# Designing a nanobody against an EfeO-type cupredoxin-like protein

The target is an EfeO-type cupredoxin-like domain-containing protein from Alphaproteobacteria.

Target sequence: MPLSRRQFLLAASIAPFSAGLATSANATTTHEVSIEGFAFSPASLSIAAGDTVTFTNNDAAPHTATAQSAGLDTGTLNSGDSESLTFNTPGTFAYRCRFHPAMRGTVTVT

Starting nanobody: QVQLQESGGGLVQAGGSLRLSCTTSGRLSDTYYVSWFRQAPGEEREFVGAIRLSSGRTDYADSVKGRFTISRDNAKNTFYLQMNSLKTEDTAVYYCAATNDFLYRYEDRYKYWGQGTQVTVSS

The two are predicted to dock like this:
């Protein structure tokens, strides 16, 4: 018995669909964040648990991606340096450059 | 699958030095940390230090900073914990472990562990 949304909420028995959320672990993805013009690009990034983020400094000035209380830290990236961090824990991680506190970014892990 | 094996534990006088080794049986990618943890009797297992394989950067718990040093051999399959100026409070079972998670200070992020080696520091 298919139900339209308009009809009622009580027959959401479509749910027996194993929701694809039981998807097996697929190959993890590497995402790129460029640091240039004293900014993180993209400034907001959504990733899956197990994915990796590579931060690359394309400025002449040194930068970091650091979230002190969360233990997130690339360390100092000089011009042309890259560092990768793997995020296995769901959550929201707001970070900034230690040298330039106005430089902010966020990784959301689901 | 990676296996880790610690060695080099023993009895040492306070103020002395000891070097622990951790040998890996498989190759770890450069995205990994190799870390040392320790567990004193009746205590939770605590972080001691880590080395990032891609860069060689190290990080240490405050209680050991300046006294302990982590290094990697040229063959890249053995990691060392050099422990200097040992105190009786350093008495514990020491474990090496590996993770690719940036939350490397937290033991629950580690799936590869050695069996541990006992270090006893006598006064």
């Amino acid at each position: 018995m298919p139900l339209s949304r308009r009809q009622f909420l009580l027959a959401a028995s479509i749910a027996p669909f194993s929701a694809g959320l039981a998807t097996s672990a697929n190959a993890t993805t590497t995402h790129e964040v460029s640091i240039e013009g004293f900014a993180f690009s993209p400034a907001s990034l959504s990733i899956a648990a197990g994915d990796t983020v590579t931060f690359t400094n394309n400025d002449a000035a040194p930068h970091t991606a650091t979230a002190q209380s969360a233990g997130l830290d690339t360390g100092t990236l000089n011009s042309g340096d890259s560092e990768s961090l793997t995020f296995n824990t769901p959550g929201t991680f707001a970070y900034r450059c230690r040298f330039h506190p106005a430089m902010r970014g966020t990784v959301t892990v689901t | 699958q990676v296996q880790l094996q610690e060695s080099g534990g023993g009895l040492v006088q306070a103020g002395g030095s000891l070097r622990l080794s951790c040998t890996t049986s498989g190759r770890l990618s450069d995205t990994y940390y190799v870390s040392w943890f320790r567990q004193a009797p009746g205590e939770e297992r605590e972080f001691v230090g880590a080395i990032r394989l891609s860069s060689g950067r190290t990080d240490y718990a405050d209680s050991v900073k300046g006294r302990f040093t982590i290094s990697r051999d040229n063959a890249k399959n053995t990691f060392y914990l050099q422990m200097n100026s040992l105190k009786t409070e350093d008495t514990a079972v020491y474990y090496c472990a590996a993770t690719n998670d940036f939350l490397y200070r937290y033991e629950d992020r580690y799936k590869y562990w050695g069996q541990g080696t006992q270090v006893t520091v006598s006064s």

Numbering is sequential along each chain, with no antibody scheme. The target's site includes a strand from Asp81 to Phe87, the loop residues Asn88 and Thr89, Phe93 on another strand, and a short helix leading into the Gly71 to Leu77 loop.

All structures and outcomes here come from computational prediction rather than measurement. Each trial makes a replacement in the parent, the best binder so far.

## 1. Asn100Asp

Problem: Consider Asn100Asp in CDR3. Does it raise, lower, or preserve predicted binding?

Solution: It roughly preserves it, and the parent stays. Aspartate still rests against target Thr86 but loses the hydrogen bond to Asn88, suggesting that this bond matters little.

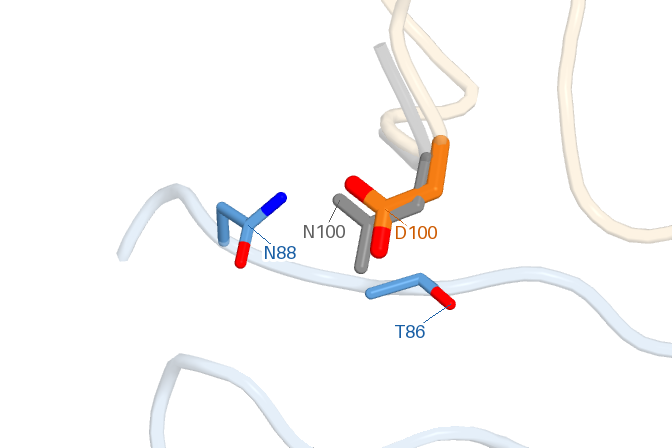
Asn100Asp near target Thr86 and Asn88, with the old side chain gray, the new one orange and target residues blue. Throughout, dashed lines are the polar contacts of just the one model drawn; the text counts only contacts that most of the models share.

## 2. Asp101Thr

Problem: If Asp101Thr in CDR3 were the only difference from the parent, would predicted binding remain the same?

Solution: No, it would fall sharply. Aspartate touches and hydrogen-bonds to target Asn88. With the neutral, branched threonine, the binder cannot be placed reliably.

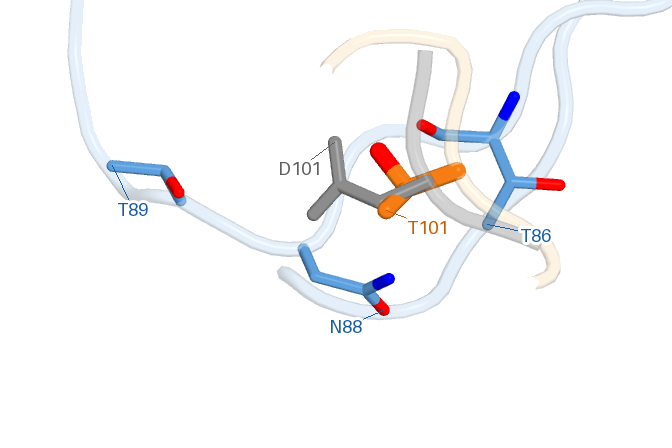
Asp101Thr laid onto the parent's pose, near target Thr86, Asn88 and Thr89.

## 3. Arg57Asn

Problem: Is the CDR2 variant Arg57Asn predicted to bind worse?

Solution: Yes, worse, and its placement becomes uncertain. Arg57 has no consistent target contact in this parent, so the contacts do not explain the loss.

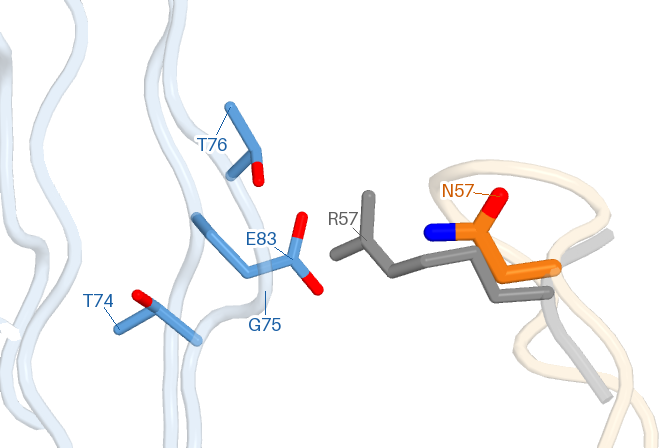
Arg57Asn near target Thr74, Gly75, Thr76 and Glu83.

## 4. Arg52Tyr

Problem: Would you expect Arg52Tyr in CDR2 to loosen the binder's hold?

Solution: Yes, the predicted hold loosens. Arginine forms a salt bridge with target Glu83 and a hydrogen bond to the Ser84 backbone. Tyrosine lacks the charge for that bridge, and no dependable pose emerges.

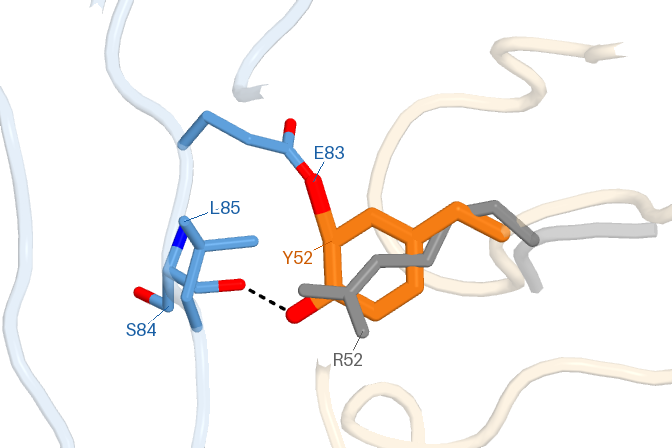
Arg52Tyr beside target Glu83, Ser84 and Leu85.

## 5. Asp101Ser

Problem: Is Asp101Ser expected to increase affinity?

Solution: No; a large decrease is expected, with no clear binding pose. Serine can form hydrogen bonds, so polarity alone seems unable to replace aspartate opposite target Asn88.

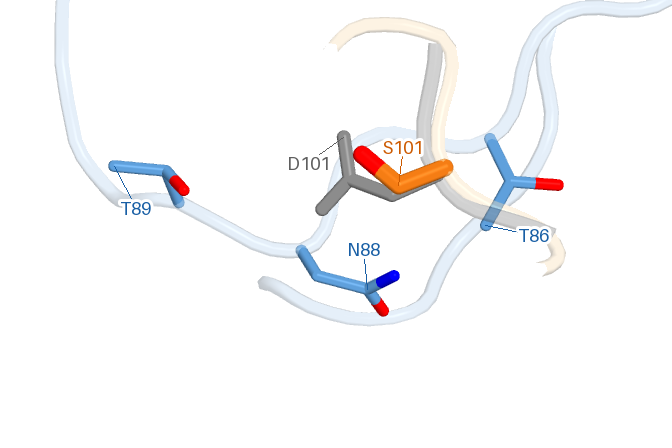
Asp101Ser laid onto the parent's pose, near target Thr86, Asn88 and Thr89.

## 6. Asp101Leu

Problem: Consider Asp101Leu. Does predicted binding rise, fall, or hold?

Solution: It falls steeply, and the pose is unresolved. Leucine resembles aspartate in shape, but its side chain cannot hydrogen-bond to target Asn88. Shape alone appears insufficient too.

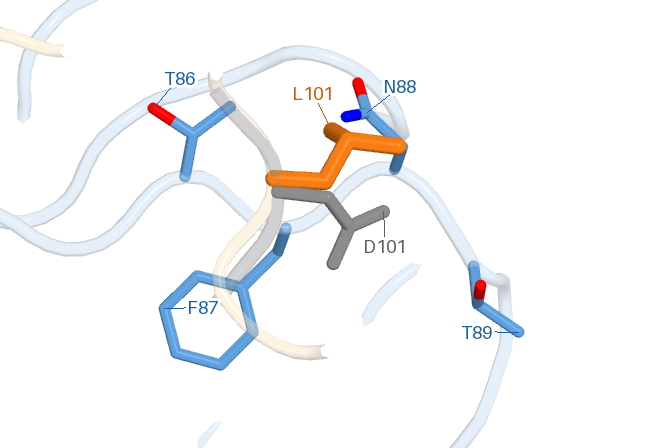
Asp101Leu laid onto the parent's pose, near target Thr86 through Thr89.

## 7. Arg57Trp

Problem: If Arg57Trp were the only change, would modelled binding stay the same?

Solution: No, it would decrease, with no trustworthy pose. Both a small and a large neutral residue fall short of arginine, hinting that charge matters, though no steady contact confirms this.

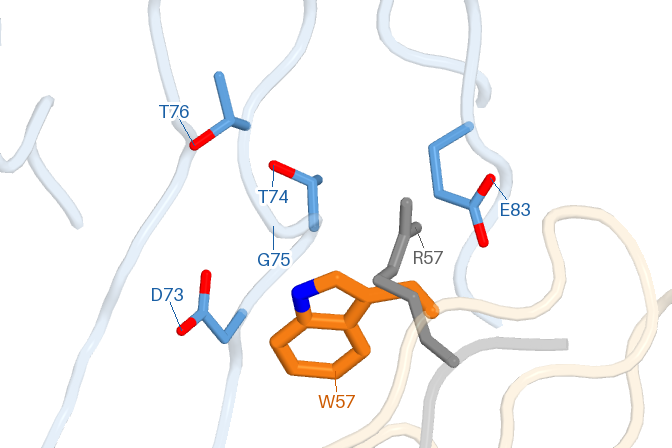
Arg57Trp near target Asp73 through Thr76 and Glu83.

## 8. Tyr33Val

Problem: Is the CDR1 variant Tyr33Val predicted to bind worse?

Solution: No, far better, and it becomes the parent. Tyrosine only grazes target Leu85, and valine makes no lasting target contact. Elsewhere, binder Arg52 gains a hydrogen bond to the target's Asp73 backbone and packs against Glu83, to which binder Ser55 now bonds.

In exchange, Arg52 gives up its bond to target Ser84, while binder Asn100 and Arg109 stop packing against target Thr86 and Thr89, respectively. Removing the bulky ring may let CDR2 settle more favorably around Glu83.

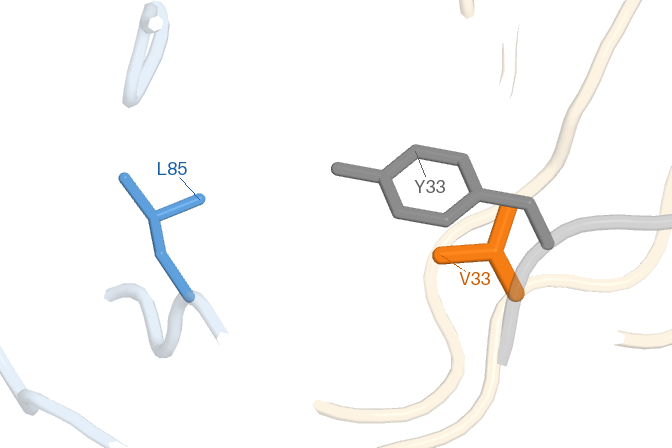
Tyr33Val near target Leu85.

## 9. Glu107Pro

Problem: Would you expect Glu107Pro in CDR3 to loosen the hold?

Solution: Yes, it is predicted to loosen. Neither residue steadily touches the target, so contacts offer no explanation. Proline restricts the backbone and might distort the loop.

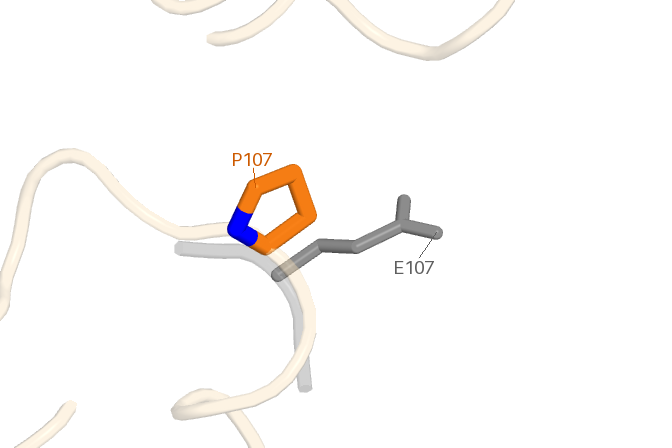
Glu107Pro, with no target residue close enough to draw.

## 10. Arg52Asn

Problem: Is Arg52Asn expected to increase affinity?

Solution: No; a large decrease is expected. Arginine now bonds to the target's Asp73 backbone, lies against Thr74 and Glu83, and pairs with Glu83's charge. The shorter asparagine hydrogen-bonds to Glu83 and the Ser84 backbone but makes no salt bridge.

Binder Ser54 shifts its bond from target Glu83 to Ser84, and binder Arg57 loses its links to target Thr76 and Asp81. The new neutral contacts apparently cannot compensate.

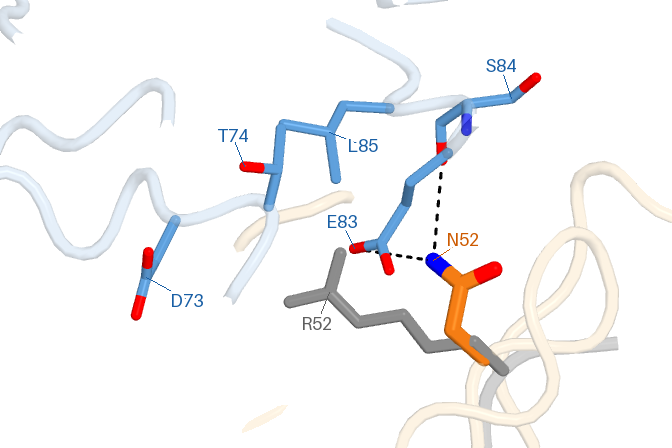
Arg52Asn among target Asp73, Thr74, Glu83 and Ser84.

## 11. Arg57Trp

Problem: If Arg57Trp were the only difference from the Val33 parent, would predicted binding remain the same?

Solution: No, it would drop greatly. In this parent, arginine forms salt bridges with target Asp81 and Glu83 and bonds to the Thr76 and Ser82 backbones. Tryptophan merely leans on target Asp73 and Gly75.

CDR3 also shifts, gaining contacts with target Ser69 and Ala70 while losing some with Gly71 and Thr86. The missing charge pairs are the likely cost.

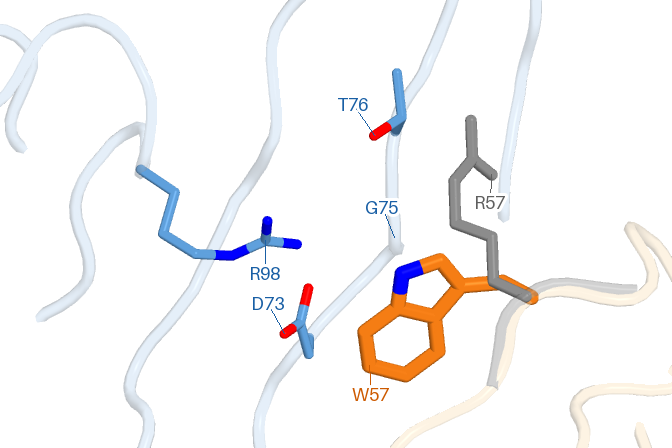
Arg57Trp with the parent laid onto the new pose, near target Asp73, Gly75, Thr76 and Arg98.

## 12. Arg52Lys

Problem: Is the Arg52Lys variant predicted to bind worse?

Solution: Yes, much worse. Lysine keeps the bond to the target's Asp73 backbone and still touches Glu83, but the salt bridge disappears, as does binder Arg57's bond to target Ser82. Charge alone seems inadequate: arginine's broad guanidinium group can engage several partners at once.

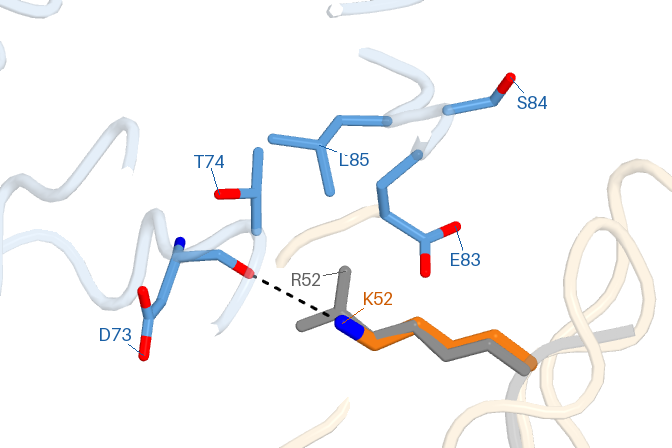
Arg52Lys among target Asp73, Thr74 and Glu83.

## 13. Asp101Tyr

Problem: Would you expect Asp101Tyr to loosen the binder's grip?

Solution: Yes, the modelled grip loosens greatly. The parent's aspartate still bonds to target Asn88, whereas tyrosine leaves the binder without a reliable position. A compact carboxylate seems to suit that amide best.

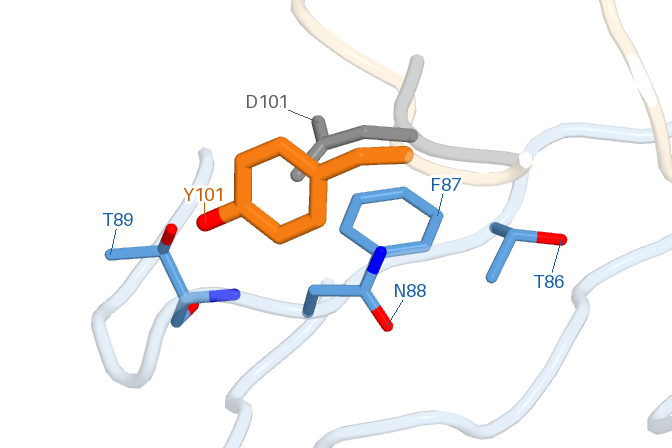
Asp101Tyr laid onto the parent's pose, near target Thr86 through Thr89.

## 14. Arg52Trp

Problem: Is Arg52Trp expected to raise affinity?

Solution: No; a steep decline is expected, and no convincing pose appears. A rigid, neutral indole probably cannot link the target's Asp73 backbone to Glu83 as arginine does.

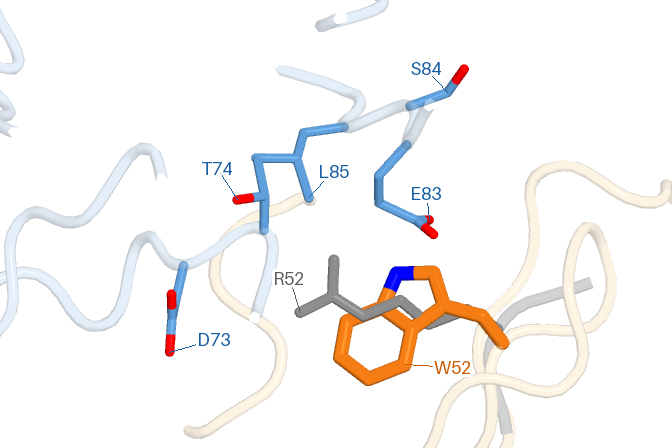
Arg52Trp near target Asp73, Thr74 and Glu83.

## 15. Ser55Arg

Problem: Consider Ser55Arg in CDR2. Does it raise, lower, or preserve predicted binding?

Solution: It lowers it. Serine hydrogen-bonds to target Glu83, while arginine forms salt bridges with Asp81 and Glu83 and bonds to the Thr74 and Thr76 backbones.

However, binder Arg52 loses its bond to target Asp73, and binder Arg57 loses its links to target Asp81 and Ser82 while gaining contact with Gly75. The added arginine seems to compete with its neighbors for one acidic patch.

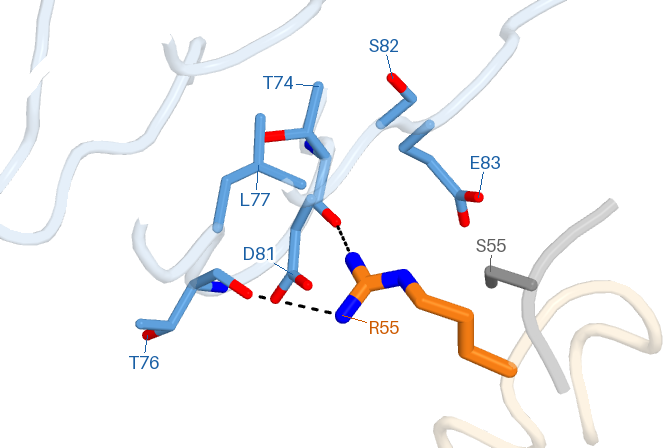
Ser55Arg near target Thr74, Thr76, Asp81 and Glu83.

## 16. Leu103Ala

Problem: If Leu103Ala in CDR3 were the only change, would computed binding remain the same?

Solution: No, it would increase, and Ala103 joins Val33 in the parent. Leucine presses against target Gly71, whereas alanine just brushes Ala70 and Gly71. Binder Phe102 gains packing against target Thr86, although binder Arg109 loses its bond to target Thr89. A smaller neighbor may help Phe102 seat itself.

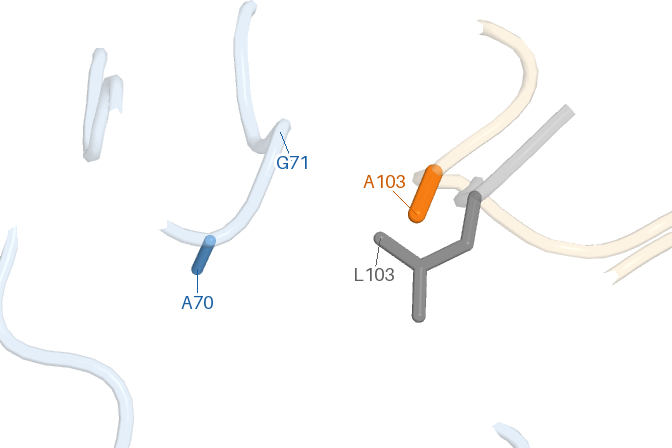
Leu103Ala beside target Ala70 and Gly71.

## 17. Ser55Tyr

Problem: Is the Ser55Tyr variant predicted to bind worse?

Solution: No, better, and Tyr55 is carried forward. Serine's hydrogen bond to target Glu83 gives way to packing against Ser82 and Glu83, and binder Arg52 gains a bond to the target's Thr74 backbone. The neutral ring plausibly covers the strand without competing for salt bridges.

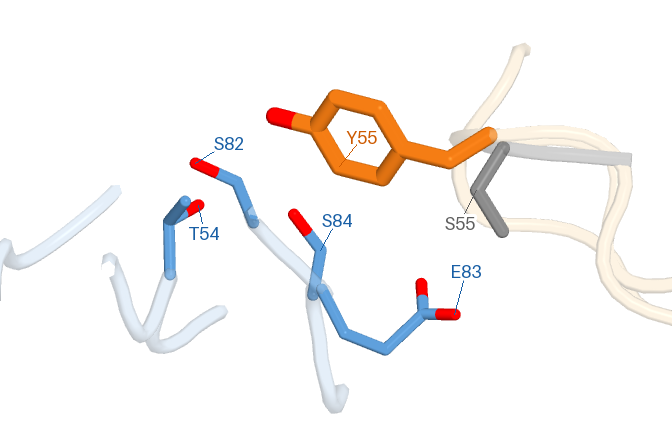
Ser55Tyr near target Thr54, Ser82, Glu83 and Ser84.

## 18. Arg52Phe

Problem: Would you expect Arg52Phe to loosen this parent's hold?

Solution: Yes, the predicted hold is far looser. Phenylalanine sits against target Glu83 and Leu85 but forfeits the salt bridge and the bonds to the Asp73 and Thr74 backbones.

Binder Arg57 takes over those backbone partners while losing its links to target Asp81 and Ser82, and binder Asn100 loses its bond to target Asn88. One arginine apparently cannot do the work of two.

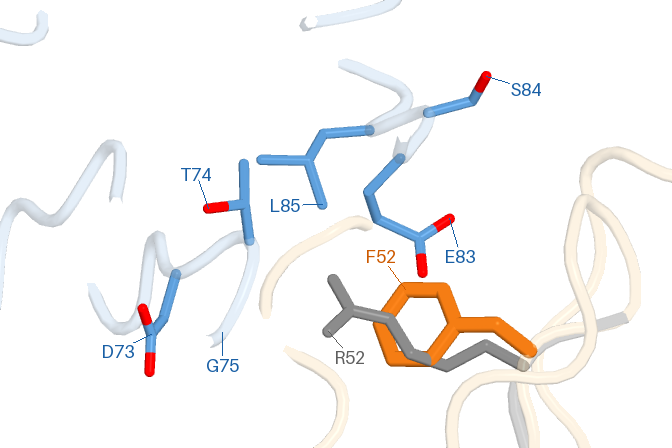
Arg52Phe among target Asp73, Thr74, Glu83 and Leu85.

## 19. Tyr55Ala

Problem: Is Tyr55Ala expected to increase affinity?

Solution: No; a decrease is expected. Alanine scarcely reaches target Ser82 and Glu83, where the ring lay. Binder Arg52 loses its bond to target Thr74, and binder Phe102 its packing against target Thr86. This suggests that tyrosine's benefit comes from its own side chain, beyond simply removing serine.

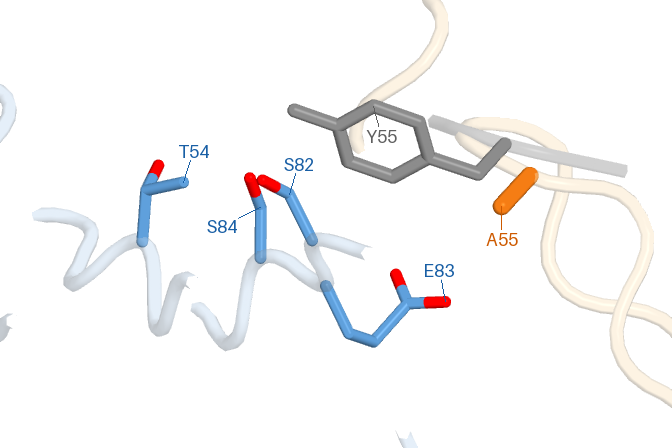
Tyr55Ala near target Thr54, Ser82, Glu83 and Ser84.

## What this target wants

The best design is Tyr33Val + Ser55Tyr + Leu103Ala, predicted to bind far better than the start, with a confidently modelled interface.

Final sequence: QVQLQESGGGLVQAGGSLRLSCTTSGRLSDTYVVSWFRQAPGEEREFVGAIRLSYGRTDYADSVKGRFTISRDNAKNTFYLQMNSLKTEDTAVYYCAATNDFAYRYEDRYKYWGQGTQVTVSS

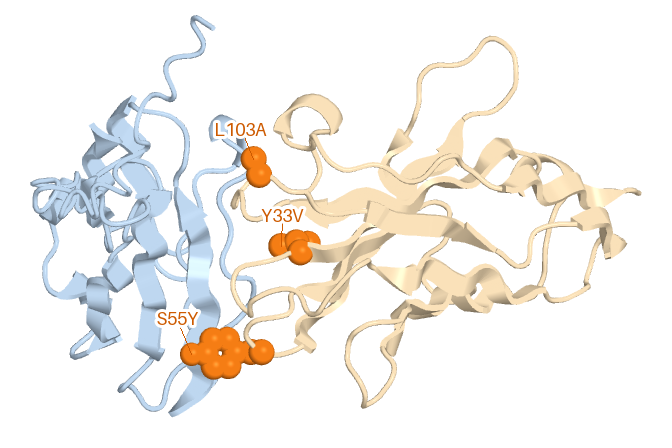
The final complex, with the target pale blue, the binder pale orange and the side chains that differ from the start as orange spheres.

In CDR2, the predictions favor arginine at both 52 and 57. Both pair with target Glu83, Arg57 also reaches Asp81, and each bonds to the target's backbone. Beside them, binder Ser54 hydrogen-bonds to Glu83, and position 55 does best with a tyrosine lying against the strand.

In CDR3, they favor aspartate at 101, facing target Asn88, while 100 accepts asparagine or aspartate. Binder Phe102 nestles among target Gly71, Leu72, Leu85, Thr86, Phe87 and Phe93 and pairs its backbone with Thr86. An aromatic ring suits this largely hydrophobic patch, though no trial replaces it.

At the margins, the predictions favor smaller side chains: valine at binder position 33 and alanine at 103. They argue against replacing Arg52, even with lysine, replacing Arg57 or Asp101, adding a competing arginine at 55, or putting proline at 107.